# Substitutions in a nanobody against a Desulfurella OB domain protein

The target is a transport-associated OB type 1 domain-containing protein from Desulfurella, possibly a single domain of it.

Target sequence: MIINEIEGVLENTEFSNGVYFFEVNVKGDTFFILQLQNGCDKLNTVKLRFRENDVSIAKNAISEISISNIHKAIVKSIENGHLLARIELLYKGHLIYSLVTNKSLKKLNIKVNDEVYFLVKAISIEVLCE

Starting nanobody (VHH) sequence: EVQLVESGGGLVQPGGSLTLSCAASGFTFSVGAFAWYRQAPGKKRELVAGILTNGGARYMDSVKGRFTISRDNAKNSVYLQMNSLRAEDTAVYYCATDTNGGRITVGGDYDLWGQGTLVTVSS

Folding the sequences together gives this model.
Amino acid sequence: MIINEIEGVLENTEFSNGVYFFEVNVKGDTFFILQLQNGCDKLNTVKLRFRENDVSIAKNAISEISISNIHKAIVKSIENGHLLARIELLYKGHLIYSLVTNKSLKKLNIKVNDEVYFLVKAISIEVLCE
Amino acid sequence: EVQLVESGGGLVQPGGSLTLSCAASGFTFSVGAFAWYRQAPGKKRELVAGILTNGGARYMDSVKGRFTISRDNAKNSVYLQMNSLRAEDTAVYYCATDTNGGRITVGGDYDLWGQGTLVTVSS
Repeated sequence: MIINEIEGVLENTEFSNGVYFFEVNVKGDTFFILQLQNGCDKLNTVKLRFRENDVSIAKNAISEISISNIHKAIVKSIENGHLLARIELLYKGHLIYSLVTNKSLKKLNIKVNDEVYFLVKAISIEVLCE
Repeated sequence: EVQLVESGGGLVQPGGSLTLSCAASGFTFSVGAFAWYRQAPGKKRELVAGILTNGGARYMDSVKGRFTISRDNAKNSVYLQMNSLRAEDTAVYYCATDTNGGRITVGGDYDLWGQGTLVTVSS
């Protein structure tokens, strides 16, 4: 199980009804995070962590969906297993991994060097101060 | 009237302390998050510290450990305790909030600002 880690700049923090909401800028893209724990008491650089199994892939832009974090990346490599495939994405200098079913990979017809969208729910991202 | 009024600025020697106050009126204080900004001559206004509705505090790196933000909901006031002051802390300090929100934002696009209070750190 690969855990993705990327850096960004914390731009917005809100606490309401026991939930923390964060907005983090990653080289011009905004990530949204919802979590129950206080993740950070700093105003600057934070780390975002999310598991490869929480990263979905779409071939085309999607706007009518409840997933808050949708960003473009380039497919760098694909590691095929029997049931699962790991897709390695290049995203603004970061390597991001997505674990999908082989059935889904075939359905989407994703190839190396394709531009795709990766999707991560706000509740699936952890904000860390380091 | 809806307003924020800062007070407590003044002249202080390096290593000294000051307490800034921000008095709020005309809106529901307890649901607000509050931020202190500062602007030194010739520089951009910068976020210094913020306090969430639950009292959770946040600080810029250069003031963490020296400054403490707090709130008193009974007095509708936010405070900035500034200790171990340095010459680079010289600035006009502003209190800011959204009148209907609970966010701390780096961008500084709040809908309500105080007039500012001058802090001068000089020997």

The site on the target comprises strand residues Leu10 to Phe15 and Tyr20, and loop residues Asn38 and Cys40 to Asn44. Numbering is sequential along each chain, with no antibody scheme. All structures and outcomes here are computed, not measured, and real binding may differ.

In the starting binder, CDR3 residues Ile104 and Val106 pair their backbones with target Thr13 and Glu11. In CDR2, Leu52, Thr53 and Asn54 gather around target Phe15, while Arg58 and Tyr59 meet the target loop, joined by framework residues Leu47, Asp61 and Lys64. Each mutant is made from, and compared with, the best design so far, called the current lead.

1. The I104S mutant is set against the starting design, and its predicted binding is inferior. Binder Ile104 forms a backbone hydrogen bond with target Thr13, whereas the serine mutant cannot be placed reliably on the target. Isoleucine favors an extended backbone and may support this pairing, although that is an inference. The starting design remains the current lead.

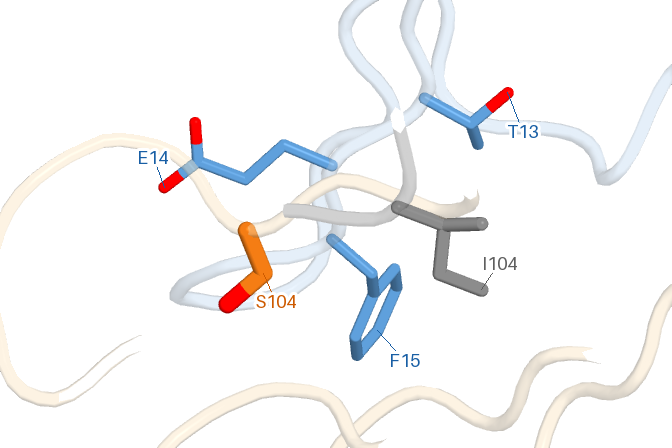
I104S laid onto the earlier design's pose, with the old side chain gray, the new one orange and target Thr13, Glu14 and Phe15 blue. Throughout, dashed lines are the polar contacts of just the one model drawn; the text goes by what most predictions agree on, which may be fewer bonds.

2. Given R58L and T105S, binding is expected to improve. Binder Leu58 keeps the arginine's packing against target Asp41 and Leu43 and adds Thr13, plausibly because a compact nonpolar group fits well between strand and loop. Binder Ser105 hydrogen bonds to target Asn12, where threonine bonded to the Glu11 backbone. Nearby, binder Ile104 and Val106 gain packing against target Thr13 and Leu10, respectively. Neither substitution can be credited alone, and both are carried forward.

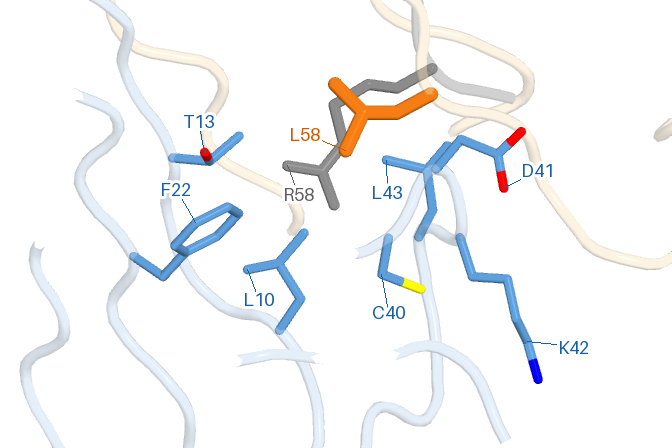
R58L with target Leu10, Thr13, Phe22 and Cys40 to Leu43.

3. The R103N mutant shows poorer predicted binding. Binder Arg103 only grazes target Asn12, Thr13 and Glu14, while asparagine hydrogen bonds to Asn12 and rests against Glu14. However, binder Ser105 loses its own bond to Asn12, and Val106 leaves target Leu10. The new contacts may come at the expense of more useful ones, and Arg103 is retained.

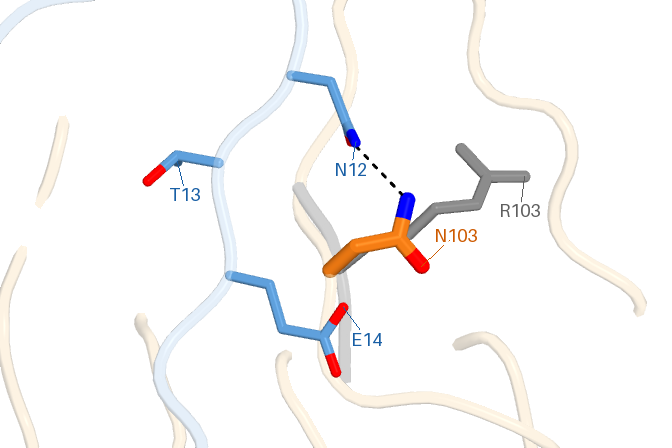
R103N beside target Asn12, Thr13 and Glu14.

4. With V106H in place, the target is predicted to be engaged about as well as by the current lead. Histidine keeps valine's backbone pairing and packing with target Glu11, exchanges packing against Leu10 for Leu43, and hydrogen bonds to the backbones of both leucines. Binder Met60 and Asp61 gain contacts with the target loop, but Ile104 no longer lies against target Thr13. These changes appear to balance, and the substitution is not adopted.

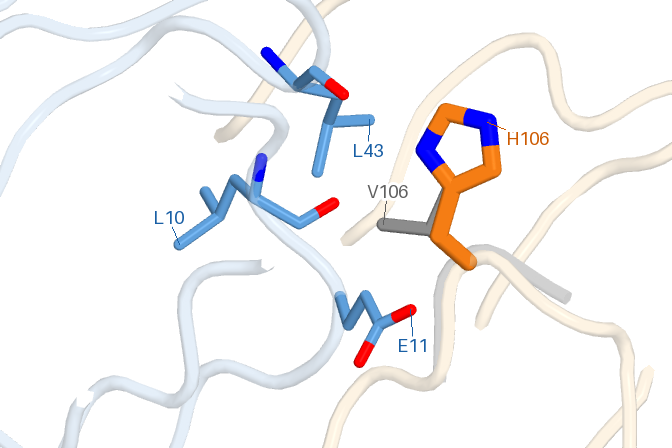
V106H among target Leu10, Glu11 and Leu43.

5. The computed binding call for G102Y is a large loss. Binder Gly102 lies at the fringe of target Thr13, Glu14 and Phe15, and the tyrosine mutant yields no dependable bound arrangement. There may be no room for a ring here, or CDR3 may need a backbone shape that glycine adopts easily. Glycine stays.

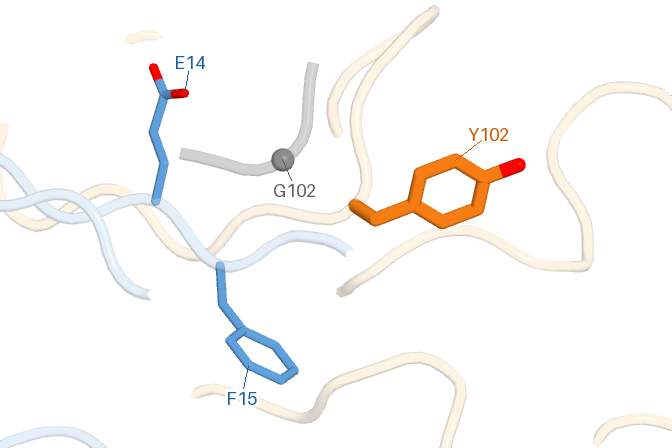
G102Y near target Glu14 and Phe15.

6. Set against the current lead, the mutant with T53I and S105T is inferior in modelled binding. Binder Thr53 hydrogen bonds to the backbone of target Phe15, whereas isoleucine lacks a hydroxyl and makes only glancing contact. Binder Thr105 preserves serine's bond to target Asn12, although Val106 loses its packing against target Leu10. The missing hydroxyl is a plausible cause, but the two effects are not separated. Neither substitution is kept.

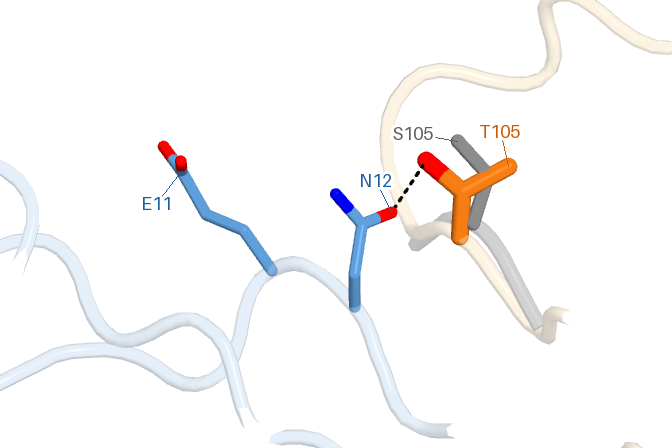
S105T with target Glu11 and Asn12.

7. Given V106R, expected binding is essentially unaltered. Arginine retains the backbone pairing and packing with target Glu11, lies against Val9 in place of Leu10, and hydrogen bonds to the Leu10 and Leu43 backbones. Binder Met60 and Asp61 gain packing against the target loop, while Ile104 loses it at target Thr13. Position 106 seems to tolerate varied side chains while its backbone pairing holds. The current lead is unchanged.

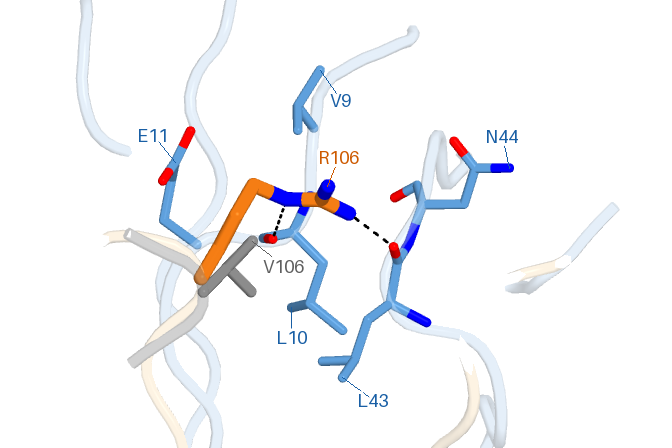
V106R with target Val9, Leu10, Glu11, Leu43 and Asn44.

8. The G56F mutant shows better predicted binding. Binder Gly56 has no persistent contact, whereas phenylalanine reaches target Tyr20, Asn38, Cys40 and Asp41. The ring probably helps by covering otherwise unused surface between the target's tyrosine and its loop. Binder Arg103 also gains a hydrogen bond to target Asn12. This mutant becomes the current lead.

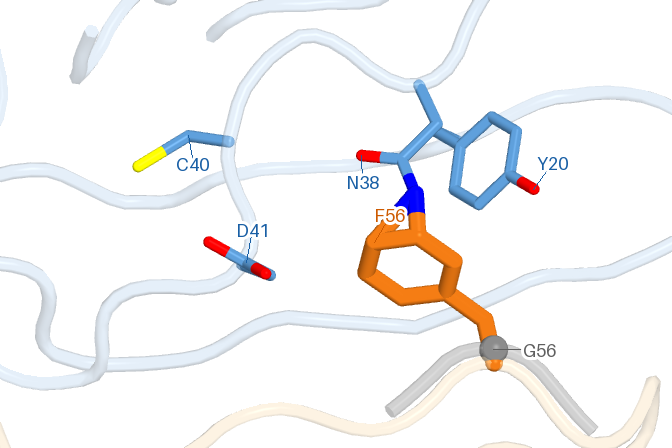
G56F with target Tyr20, Asn38, Cys40 and Asp41.

9. With F56N in place, the target is predicted to be engaged less well than by the current lead. The ring's packing across target Tyr20, Asn38, Cys40 and Asp41 gives way to a hydrogen bond with Tyr20, and binder Arg103 loses its bond to target Asn12. This suggests that broad coverage suits the patch better than a small polar group does. Phe56 is retained.

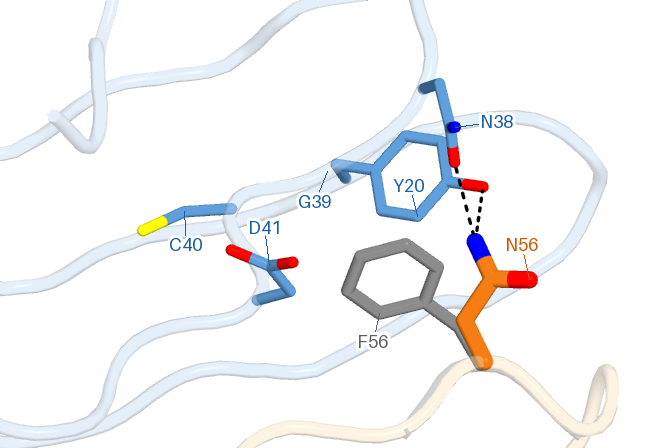
F56N with target Tyr20 and Asn38 to Asp41.

10. The computed call for L52F with T99L is a large loss of binding. Binder Phe52 meets target Thr13, Glu14, Phe15 and Tyr20, as leucine did, and binder position 99 makes no lasting contact in either form. Binder Thr53 loses its bond to target Phe15, while Phe56 and Val106 lose packing against target Tyr20 and Leu10. New contacts from binder Asp61, Lys64 and Gly102 to target Asn44, Lys42 and Phe15, respectively, evidently do not compensate. Both substitutions are discarded.

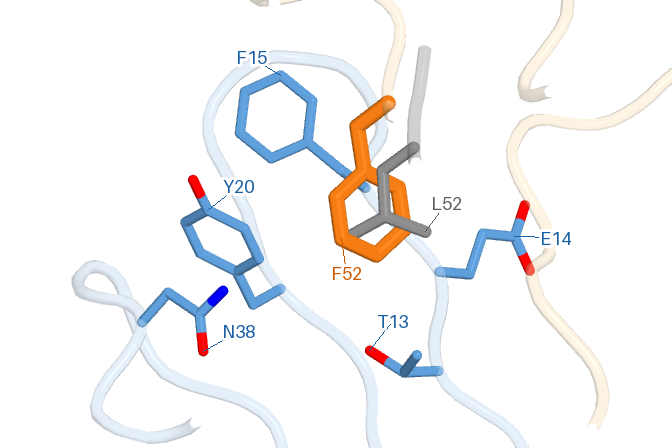
L52F with target Thr13, Glu14, Phe15, Tyr20 and Asn38.

11. The L52F mutant alone is set against the current lead, and its predicted binding is far inferior. Position 52 again keeps its target partners, but binder Thr53, Phe56 and Arg103 lose their respective interactions with target Phe15, Tyr20 and Asn12. This substitution is therefore sufficient for a large loss, probably because the bulkier ring displaces its neighbors. Leu52 stays.

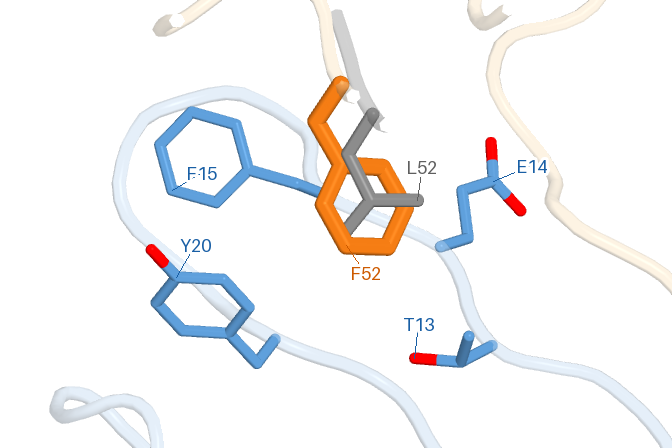
L52F beside target Thr13, Glu14, Phe15 and Tyr20.

12. Given T53I and T99L, binding is expected to diminish. Binder Ile53 again forfeits threonine's bond to the target Phe15 backbone, and position 99 still has no stable partner. Binder Asp61 gains a bond to target Asn44, but Arg103 loses its bond to target Asn12 and Val106 its packing against target Leu10. Both mutants containing T53I fare worse, which implicates it without isolating it. Neither substitution is adopted.

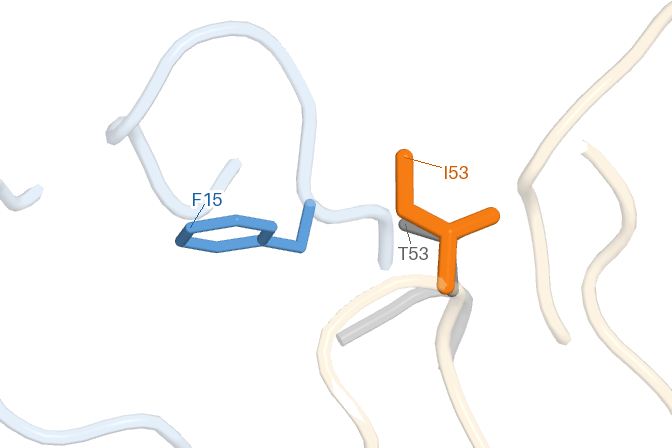
T53I next to target Phe15.

13. The mutant with V106H and G107N shows better modelled binding. Binder His106 keeps the backbone pairing and packing with target Glu11, gives up Leu10 and hydrogen bonds to the Leu43 backbone, thereby bridging strand and loop. Binder Asp61 gains a bond to target Asn44. Binder Gly107 only brushes target Glu11 and Asn107 has no consistent contact, so the contacts do not explain any part it plays. V106H alone was neutral in an earlier lead lacking Phe56, and the gain here cannot be assigned to either substitution. Both are carried forward.

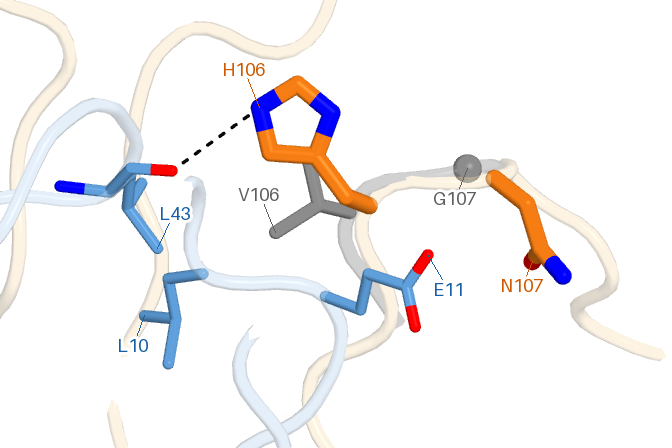
V106H and G107N with target Leu10, Glu11 and Leu43.

14. With R103S and I104E in place, predicted engagement of the target is far worse. In the current lead, Arg103 rests against target Asn12 and Ile104 pairs with the target Thr13 backbone, but the mutant's placement is too uncertain to assign contacts. A shift toward negative charge near target Glu11 and Glu14 could be unfavorable, as could the loss of isoleucine's strand preference. Neither substitution is kept.

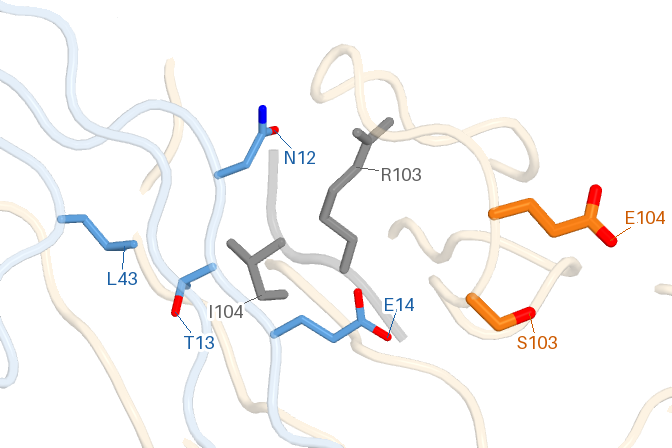
R103S and I104E laid onto the earlier design's pose, with target Asn12, Thr13, Glu14 and Leu43.

15. The computed binding call for F56G with H106R is a loss. Glycine removes the ring's contacts with target Tyr20, Asn38, Cys40 and Asp41. Binder Arg106 keeps histidine's interactions with target Glu11 and Leu43, and adds packing against Val9 and a bond to the Leu10 backbone. The earlier single substitutions point to the missing ring as the likelier cause. The current lead stands.

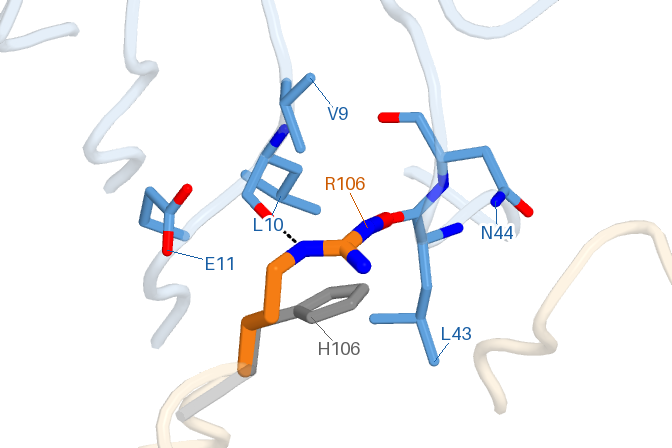
H106R with target Val9, Leu10, Glu11, Leu43 and Asn44.

The best design overall is mutant 13, which carries G56F, R58L, T105S, V106H and G107N. It is predicted to bind far better than the starting design, and its interface is modelled with confidence.

Final sequence: EVQLVESGGGLVQPGGSLTLSCAASGFTFSVGAFAWYRQAPGKKRELVAGILTNGFALYMDSVKGRFTISRDNAKNSVYLQMNSLRAEDTAVYYCATDTNGGRISHNGDYDLWGQGTLVTVSS

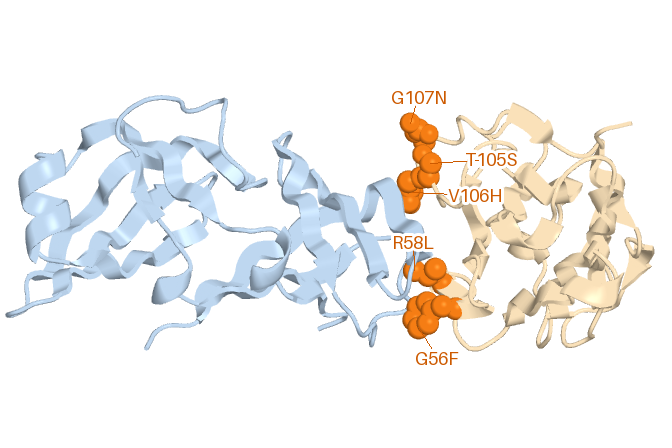
The whole final complex, with the target pale blue, the binder pale orange and side chains that differ from the start as orange spheres.

The predictions favor a binder that holds the target's strand and loop together. In CDR3, this means backbone pairing from positions 104 and 106 to target Thr13 and Glu11, with glycine at 102, arginine at 103, isoleucine at 104 and a small hydroxyl side chain at 105. Position 106 accepts valine, histidine or arginine, and the best design combines histidine with Asn107. In CDR2, the favored side chains are leucine at 52, a hydrogen bond donor such as threonine at 53, an aromatic ring at 56 and leucine at 58, the last tested only together with Ser105. Binder Asn54 bonds to target Tyr20, while Leu47, Tyr59, Met60, Asp61 and Lys64 hold the target loop.

The predictions argue against aromatic bulk at binder positions 52 and 102, glycine or asparagine at 56, and polar or acidic replacements at 104. They also disfavor substitutions that add a local contact while disturbing those of neighboring residues.